# Side-chain swaps in a minibinder against an IrrE-like domain

A histidine opens the His-Glu-x-x-His motif, a pattern typical of zinc peptidases, at the site studied here. The target was an IrrE N-terminal-like domain-containing protein from Bifidobacteriaceae, and the binder was a 63-residue miniprotein. All structures and binding changes were computed, and none was measured in the laboratory.

Target sequence: MCQNVLDWSIMLRFDSLYDEAARLGVRVEERRLSGSVCGYYYDACRLILLDEHLADHQRLCTLCHELVHAEYRDVACGIDSRFETRTRRITASRLISDVDYKLAESMYGTDVWLLSEALGVTCDVIQDYRSFLSTPVPV

Starting binder: MSRREVRRVPIDEDEWIEARLEGRELVLIGPDMSINIWARSEEDARAVLEVAREIYRAVRRLQ

A model of the two together, with the target as the first chain:
Amino acid sequence: MCQNVLDWSIMLRFDSLYDEAARLGVRVEERRLSGSVCGYYYDACRLILLDEHLADHQRLCTLCHELVHAEYRDVACGIDSRFETRTRRITASRLISDVDYKLAESMYGTDVWLLSEALGVTCDVIQDYRSFLSTPVPV
Amino acid sequence: MSRREVRRVPIDEDEWIEARLEGRELVLIGPDMSINIWARSEEDARAVLEVAREIYRAVRRLQ
């Protein structure tokens, strides 16, 4: 019952991400990848590969993460914590609305697992939202 | 913050890549391209690092 509503919400966000990929000229393909990898982004040919065996909420978060890299053309002249932090912050802000988060938090408290189920994202994305986006409102 | 690790990995006799790891993100930087890899966990990212040469060479062949 609740799972069907969550599945529909995930699919709507998926449609939005696929539209964004098309807008950016980025191809998205699903392939069998190693069990250690959720996704690849290959900037030379503007290609995102997603592991075909990801759970839907994992695929959603992975696709969003790689699209942020594609949008900013994060060419790796080197790992810079500012770029990865930026990617994580933007991913969380795109997948979690402030309204939905506050509602989920009011219902479940701060339990990361319950919030991840309620919002249809991974626990990492919940943790990123709280680290980067749940600080006090701007003055 | 997640630990950063940087390793140089030979890919052929006179070529190497720089493999940079932070958290779940592994970036392979070589002479002609870079590859971003998003792993399932930090532990998995480290496991992927151990086969970085093979990954880079495989993707290079697709070019």

In the starting model, the binder's fourth strand paired with the target strand running from Cys38 to Tyr42. Each step altered the baseline, meaning the best design up to that point. Residues belong to the binder unless marked as the target's.

## Step 1: Glycine in place of Asp32

The predicted outcome of glycine in place of Asp32 was improved binding. Neither residue made a lasting target contact from this loop, but nearby Ser34 gained a backbone hydrogen bond with target Asp43. Glycine's flexibility may have let the strand pairing extend. The swap was kept.

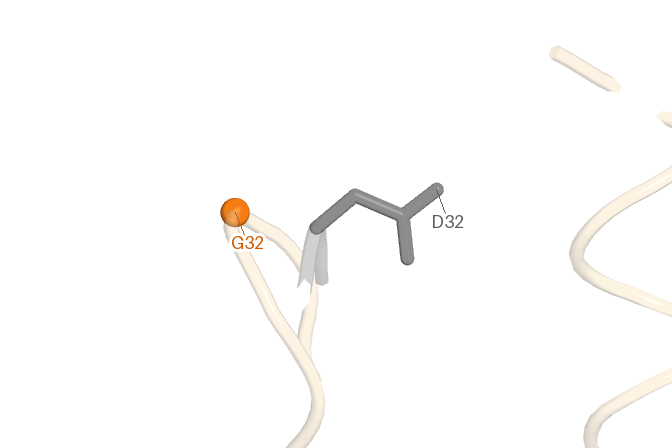
Glycine (orange) in place of Asp32 (gray), with the old binder laid onto the new pose; target residues, blue in other close-ups, are too distant to appear. Each close-up shows one of several predicted models, with close polar atoms joined by dashes; only those that persist from model to model count as bonds in the text.

## Step 2: Isoleucine in place of Val59

All told, the variant with isoleucine in place of Val59 was predicted to bind about as well as the baseline. Valine, in the binder's helix, rested on target Tyr42. The larger isoleucine also reached target Tyr40, and Val27 met target Phe83, but the added packing brought no evident benefit. Valine stayed.

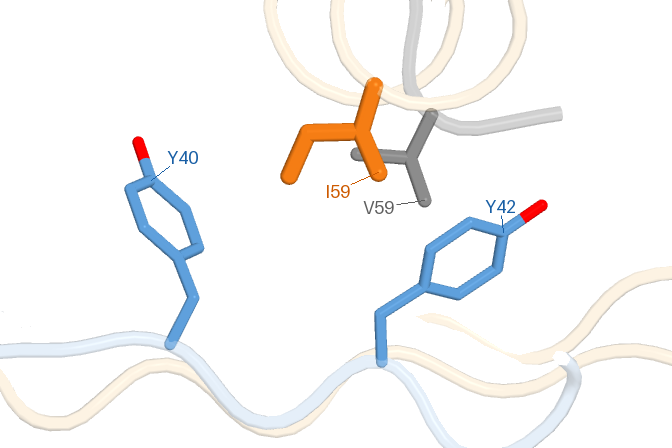
Isoleucine in place of Val59, beside target Tyr40 and Tyr42.

## Step 3: Tyrosine in place of Ala39

Tyrosine in place of Ala39 was expected to weaken binding greatly. Alanine, on the fourth strand, only grazed target Ser36, Val37 and Cys38, and the variant could not be placed reliably. There was probably too little room for a ring beside the paired strands. Alanine remained.

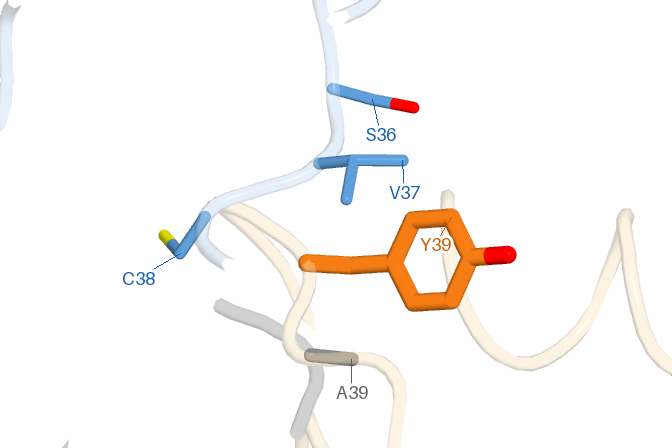
Tyrosine in place of Ala39, with target Ser36, Val37 and Cys38.

## Step 4: Aspartate in place of Glu22

Aspartate in place of Glu22 seemed to hurt predicted binding badly and was dropped. The second-strand glutamate had lain against target Glu84 despite their like charges, whereas aspartate gave no dependable complex. Since the swap preserved charge and removed one methylene, reach was likely what mattered.

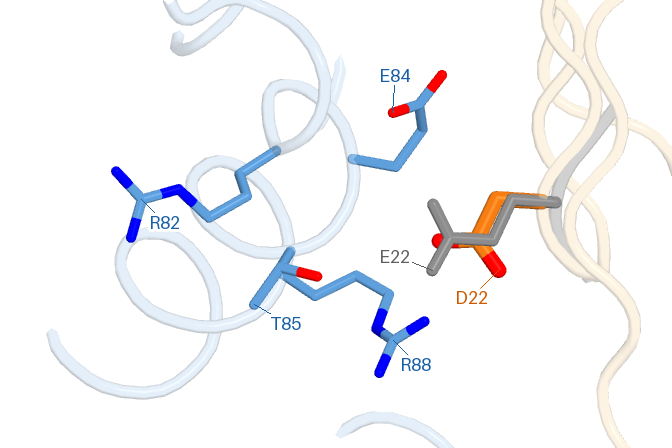
Aspartate in place of Glu22, among target Arg82, Glu84, Thr85 and Arg88.

## Step 5: Leucine in place of Arg24

The computed outcome of leucine in place of Arg24 was a large loss of binding. This loop arginine had formed a salt bridge with target Asp124, and with leucine the binder's placement became uncertain. A hydrocarbon side chain cannot pair with a carboxylate, which plausibly explained the loss. Arginine was retained.

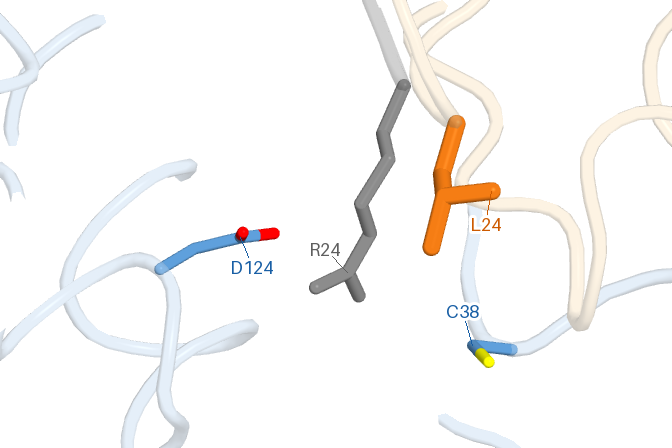
Leucine in place of Arg24, with target Cys38 and Asp124.

## Step 6: Proline in place of Ile37

Overall, the variant with proline in place of Ile37 was predicted to bind far more weakly and was discarded. Isoleucine had packed against target Val37 and Tyr40, while proline yielded no trustworthy arrangement. Proline lacks an amide hydrogen and restricts the backbone, so it probably distorted the pairing strand.

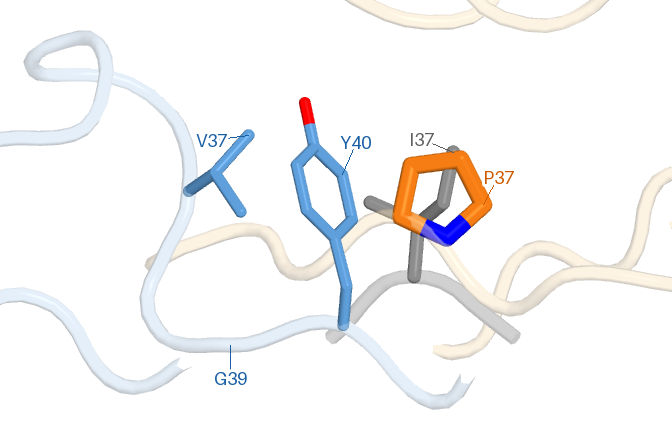
Proline in place of Ile37, laid onto the earlier pose beside target Val37, Gly39 and Tyr40.

## Step 7: Glutamate in place of Asp44

Glutamate in place of Asp44 was expected to weaken binding. Both acids lay against target Ser36 from the binder's helix, so the contacts did not explain the difference. The shorter aspartate stayed.

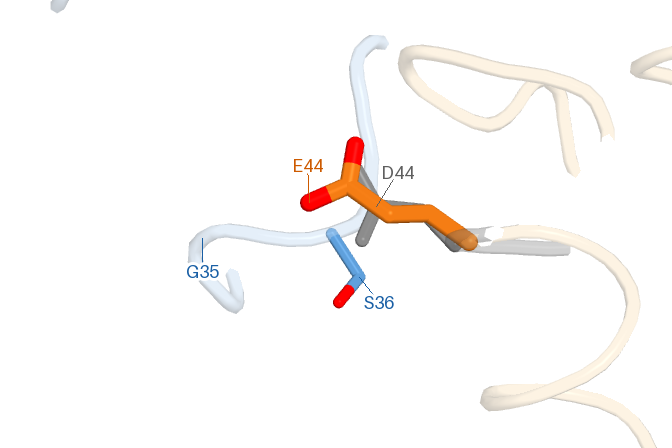
Glutamate in place of Asp44, near target Gly35 and Ser36.

## Step 8: Leucine, lysine and tyrosine in place of Arg4, Arg20 and Asn36

Together, leucine in place of Arg4, lysine in place of Arg20 and tyrosine in place of Asn36 seemed to help predicted binding greatly. Both arginines had only brushed the target. Now Leu4, in a loop, rested on target Ser81, while Lys20, on the second strand, packed against target Ala76 and hydrogen-bonded to its backbone.

Tyr36 preserved asparagine's backbone bond with target Tyr41 and its contact with target His69. It added packing against target Tyr41 and Asp74, plus a hydrogen bond to the latter's backbone, as suits a broad ring with a polar tip. Elsewhere, Val27 met target Phe83 and Ile29 met target Ala76, although Glu25 neared the like-charged target Glu66. All three swaps entered the baseline, and none could be credited alone.

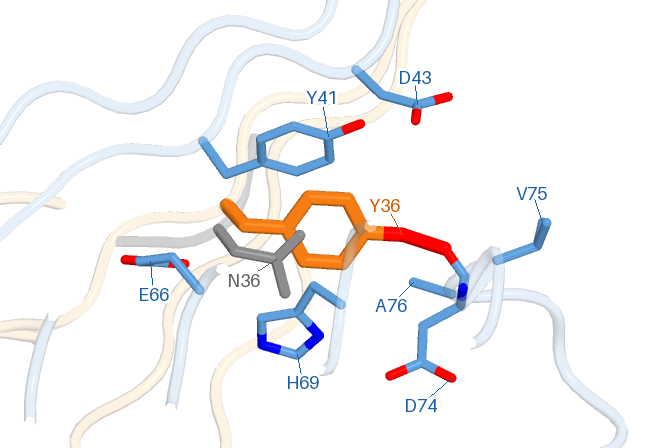
Tyrosine in place of Asn36, with target residues including Tyr41, His69 and Asp74.

## Step 9: Threonine in place of Ser34

The modelled outcome of threonine in place of Ser34 was better binding, and the swap was carried forward. The backbone bond with target Asp43 persisted and Tyr36 stopped packing against target Asp74, so the contacts offered no explanation. Threonine's preference for extended backbones may have steadied the fourth strand.

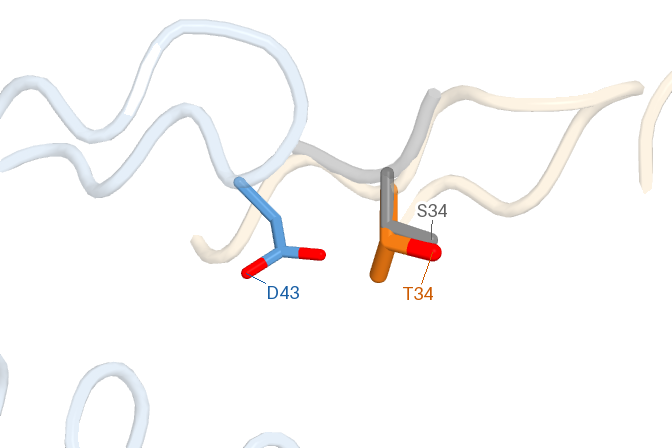
Threonine in place of Ser34, beside target Asp43.

## Step 10: Histidine in place of Met33

On balance, the variant with histidine in place of Met33 was predicted to bind much as before. Neither residue engaged the target steadily from this fourth-strand position, which may explain the tolerance. The baseline was unchanged.

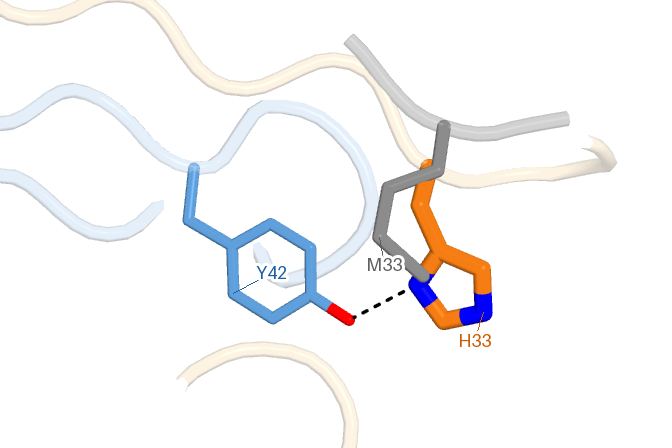
Histidine in place of Met33, near target Tyr42.

## Step 11: Tyrosine in place of Ala39, revisited

On the current baseline, tyrosine in place of Ala39 was expected to weaken binding greatly. Where alanine had made only glancing contact, the ring pressed on target Ser36 and Val37. Met1 also reached target Arg82, and Leu4 and Lys20 reached target Phe83. However, hydrogen bonds from Tyr36 to target Asp74 and from Asp44 to target Ser36 disappeared, suggesting that the bulk shifted the binder. The swap was rejected.

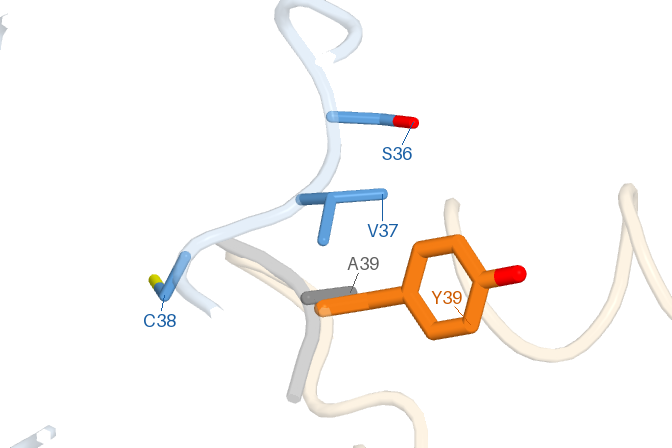
Tyrosine in place of Ala39, alongside target Ser36, Val37 and Cys38.

## Step 12: Valine in place of Tyr36

Valine in place of Tyr36 appeared to hurt computed binding severely. Valine retained the backbone bond and packing with target Tyr41 and, along with Thr34, touched target Val75. It lost target His69 and the hydrogen bond to target Asp74. Lys20 also lost its bond to target Ala76, and Glu25 its packing against target His65. Strand pairing apparently could not replace the reach of tyrosine, which stayed.

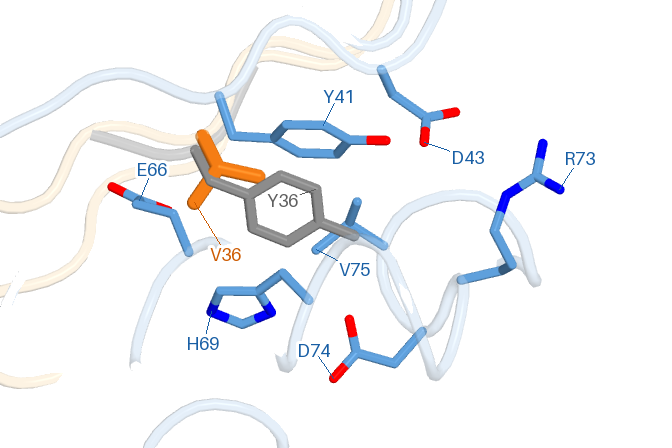
Valine in place of Tyr36, with target residues including Tyr41, His69, Asp74 and Val75.

## Step 13: Serine in place of Ala39

The predicted outcome of serine in place of Ala39 was a loss of binding. Serine added a hydrogen bond to the backbone of target Ser36, but Asp44 lost its own bond to that residue, and Trp38 stopped packing against target Cys38. Even a hydroxyl seemed to disturb the neighbours, so alanine was kept.

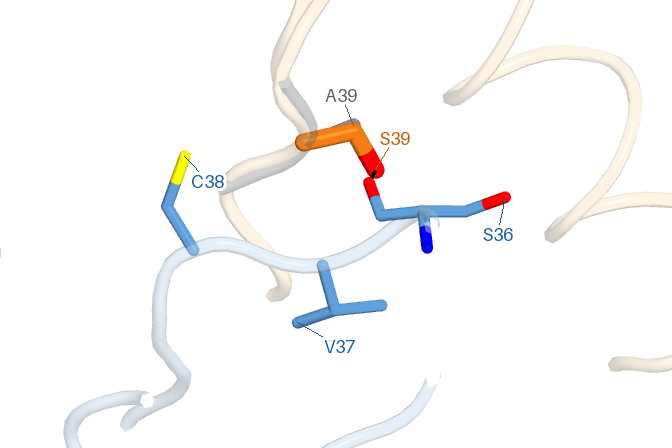
Serine in place of Ala39, beside target Ser36, Val37 and Cys38.

## Step 14: Aspartate, leucine and valine in place of Glu22, Arg24 and Ile37

All told, the variant with aspartate in place of Glu22, leucine in place of Arg24 and valine in place of Ile37 was predicted to bind far more weakly. The original residues had contacted target Glu84, Asp124, Val37 and Tyr40, but no reliable complex emerged. The first two swaps had each been damaging alone, so valine's effect could not be judged. None was adopted.

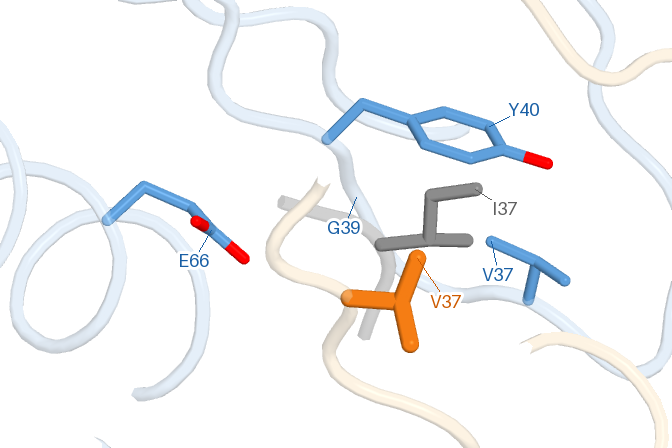
Valine in place of Ile37, with target Val37, Gly39, Tyr40 and Glu66.

## Step 15: Glutamate in place of Pro10

Glutamate in place of Pro10 was expected to improve binding and joined the baseline. Neither residue held a target contact from the first strand. Yet Leu4 and Lys20 gained packing against target Phe83, and Glu22 against target Arg82, while Tyr36 lost its bond to target Asp74. Removing proline may have regularized the sheet and adjusted the interface indirectly.

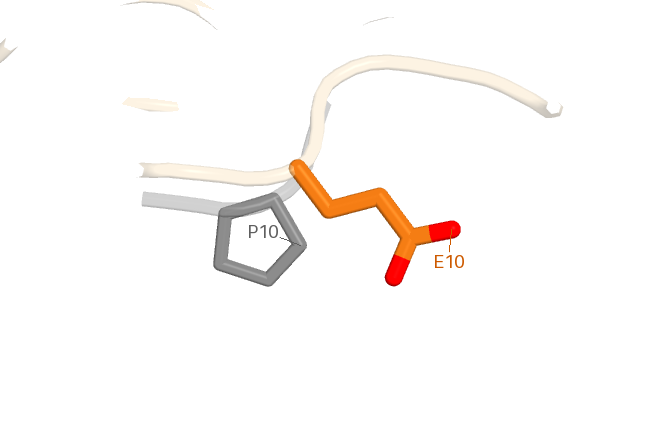
Glutamate in place of Pro10, with no target residue near enough to draw.

## Step 16: Tyrosine in place of Trp38

Tyrosine in place of Trp38 seemed to hurt modelled binding. Both fourth-strand residues made backbone bonds with target Cys38 and Gly39 and lay against target His65. Tyrosine, however, traded packing against target Cys38, Glu84 and Arg88 for target Thr62. Hydrogen bonds from Glu22 and Tyr36 to the backbones of target Thr85 and Arg73 also vanished. The smaller ring probably filled the space less well, and tryptophan remained.

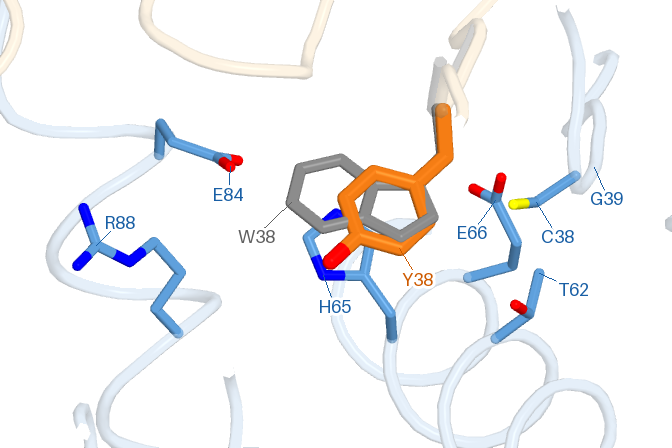
Tyrosine in place of Trp38, with target residues including Cys38, Thr62, His65, Glu84 and Arg88.

## Step 17: Lysine in place of Trp38

The computed outcome of lysine in place of Trp38 was a large loss of binding. Tryptophan had bridged the target's strand and helices, whereas the lysine variant could not be positioned with confidence. A flexible, charged chain was presumably a poor substitute for a flat ring, especially near target Arg88. The baseline stood.

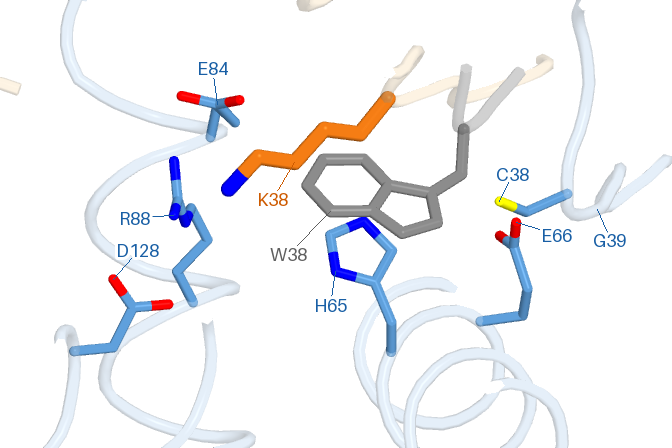
Lysine in place of Trp38, laid onto the earlier pose near target Cys38, His65, Glu84 and Arg88.

## Step 18: Arginine in place of Thr34

Overall, the variant with arginine in place of Thr34 was predicted to bind much more weakly and was set aside. The backbone bond with target Asp43 disappeared with no lasting replacement, and Tyr36 lost its bond to target Arg73. The long, charged side chain may have unsettled this end of the strand.

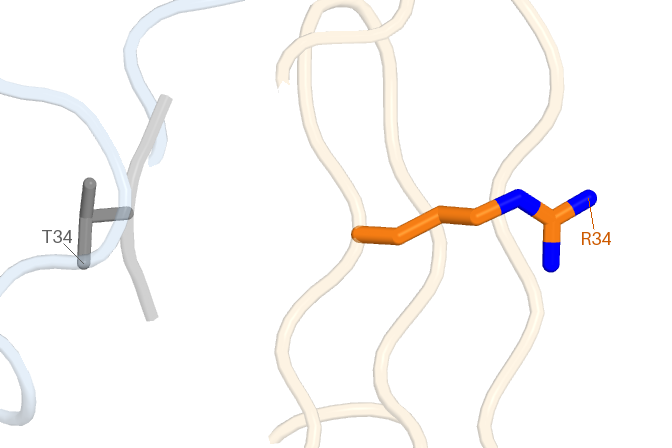
Arginine in place of Thr34, with the old binder laid onto the new pose and no target residue within drawing range.

## Step 19: Tyrosine in place of Val27

Tyrosine in place of Val27 was expected to weaken binding sharply. Valine, on the third strand, had sat against target Phe83, and tyrosine left the complex unresolved. The ring probably overfilled a space suited to a compact side chain. Valine stayed.

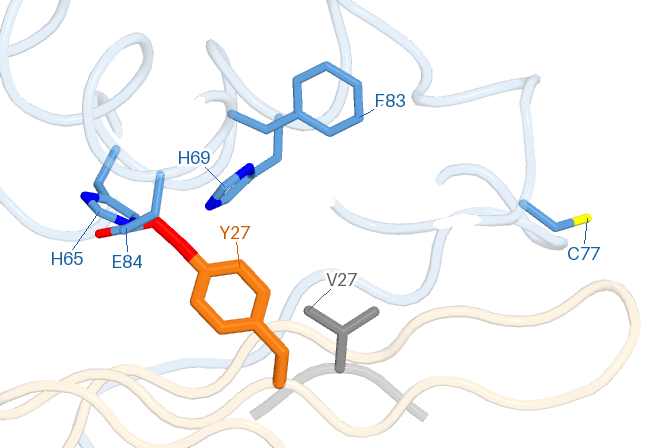
Tyrosine in place of Val27, among target His65, His69, Cys77, Phe83 and Glu84.

## The final design and what the target favors

The best design was the baseline from step 15, predicted to bind far better than the start. It carried Leu4, Glu10, Lys20, Gly32, Thr34 and Tyr36.

Final binder: MSRLEVRRVEIDEDEWIEAKLEGRELVLIGPGMTIYIWARSEEDARAVLEVAREIYRAVRRLQ

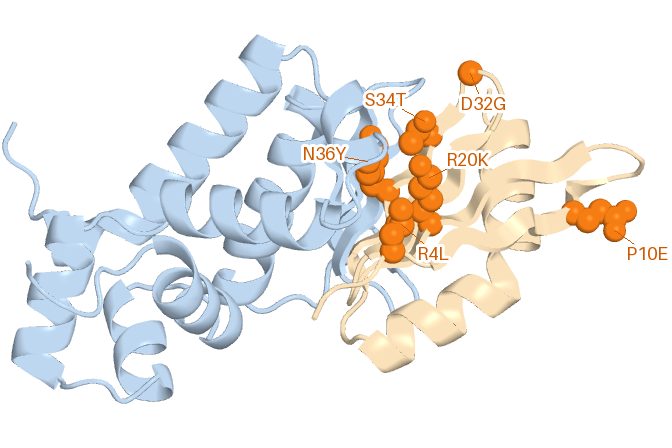
The final complex, with the target pale blue, the binder pale orange and side chains changed from the start as orange spheres.

The predictions favored a binder strand paired with the target from its Ser36 to its Asp43. Along that strand they preferred threonine at 34, tyrosine at 36 against target Tyr41 and His69, tryptophan at 38 against target His65, and a small alanine at 39. Ile37 supplied hydrophobic packing, and Arg40, never varied, formed a salt bridge with target Asp51.

Beyond the strand, they favored glutamate's length at 22, arginine at 24 for target Asp124, and compact Val27 against target Phe83, where Leu4 and Lys20 also gathered. Glu25, also untested, hydrogen-bonded to target His65 and His69. Glycine at 32 and glutamate at 10 helped without direct contact.

The predictions disfavored proline in the strands, added bulk at 27 or 39, arginine at 34, a longer acid at 44, a shorter one at 22, leucine at 24, and smaller replacements for the aromatic residues at 36 and 38.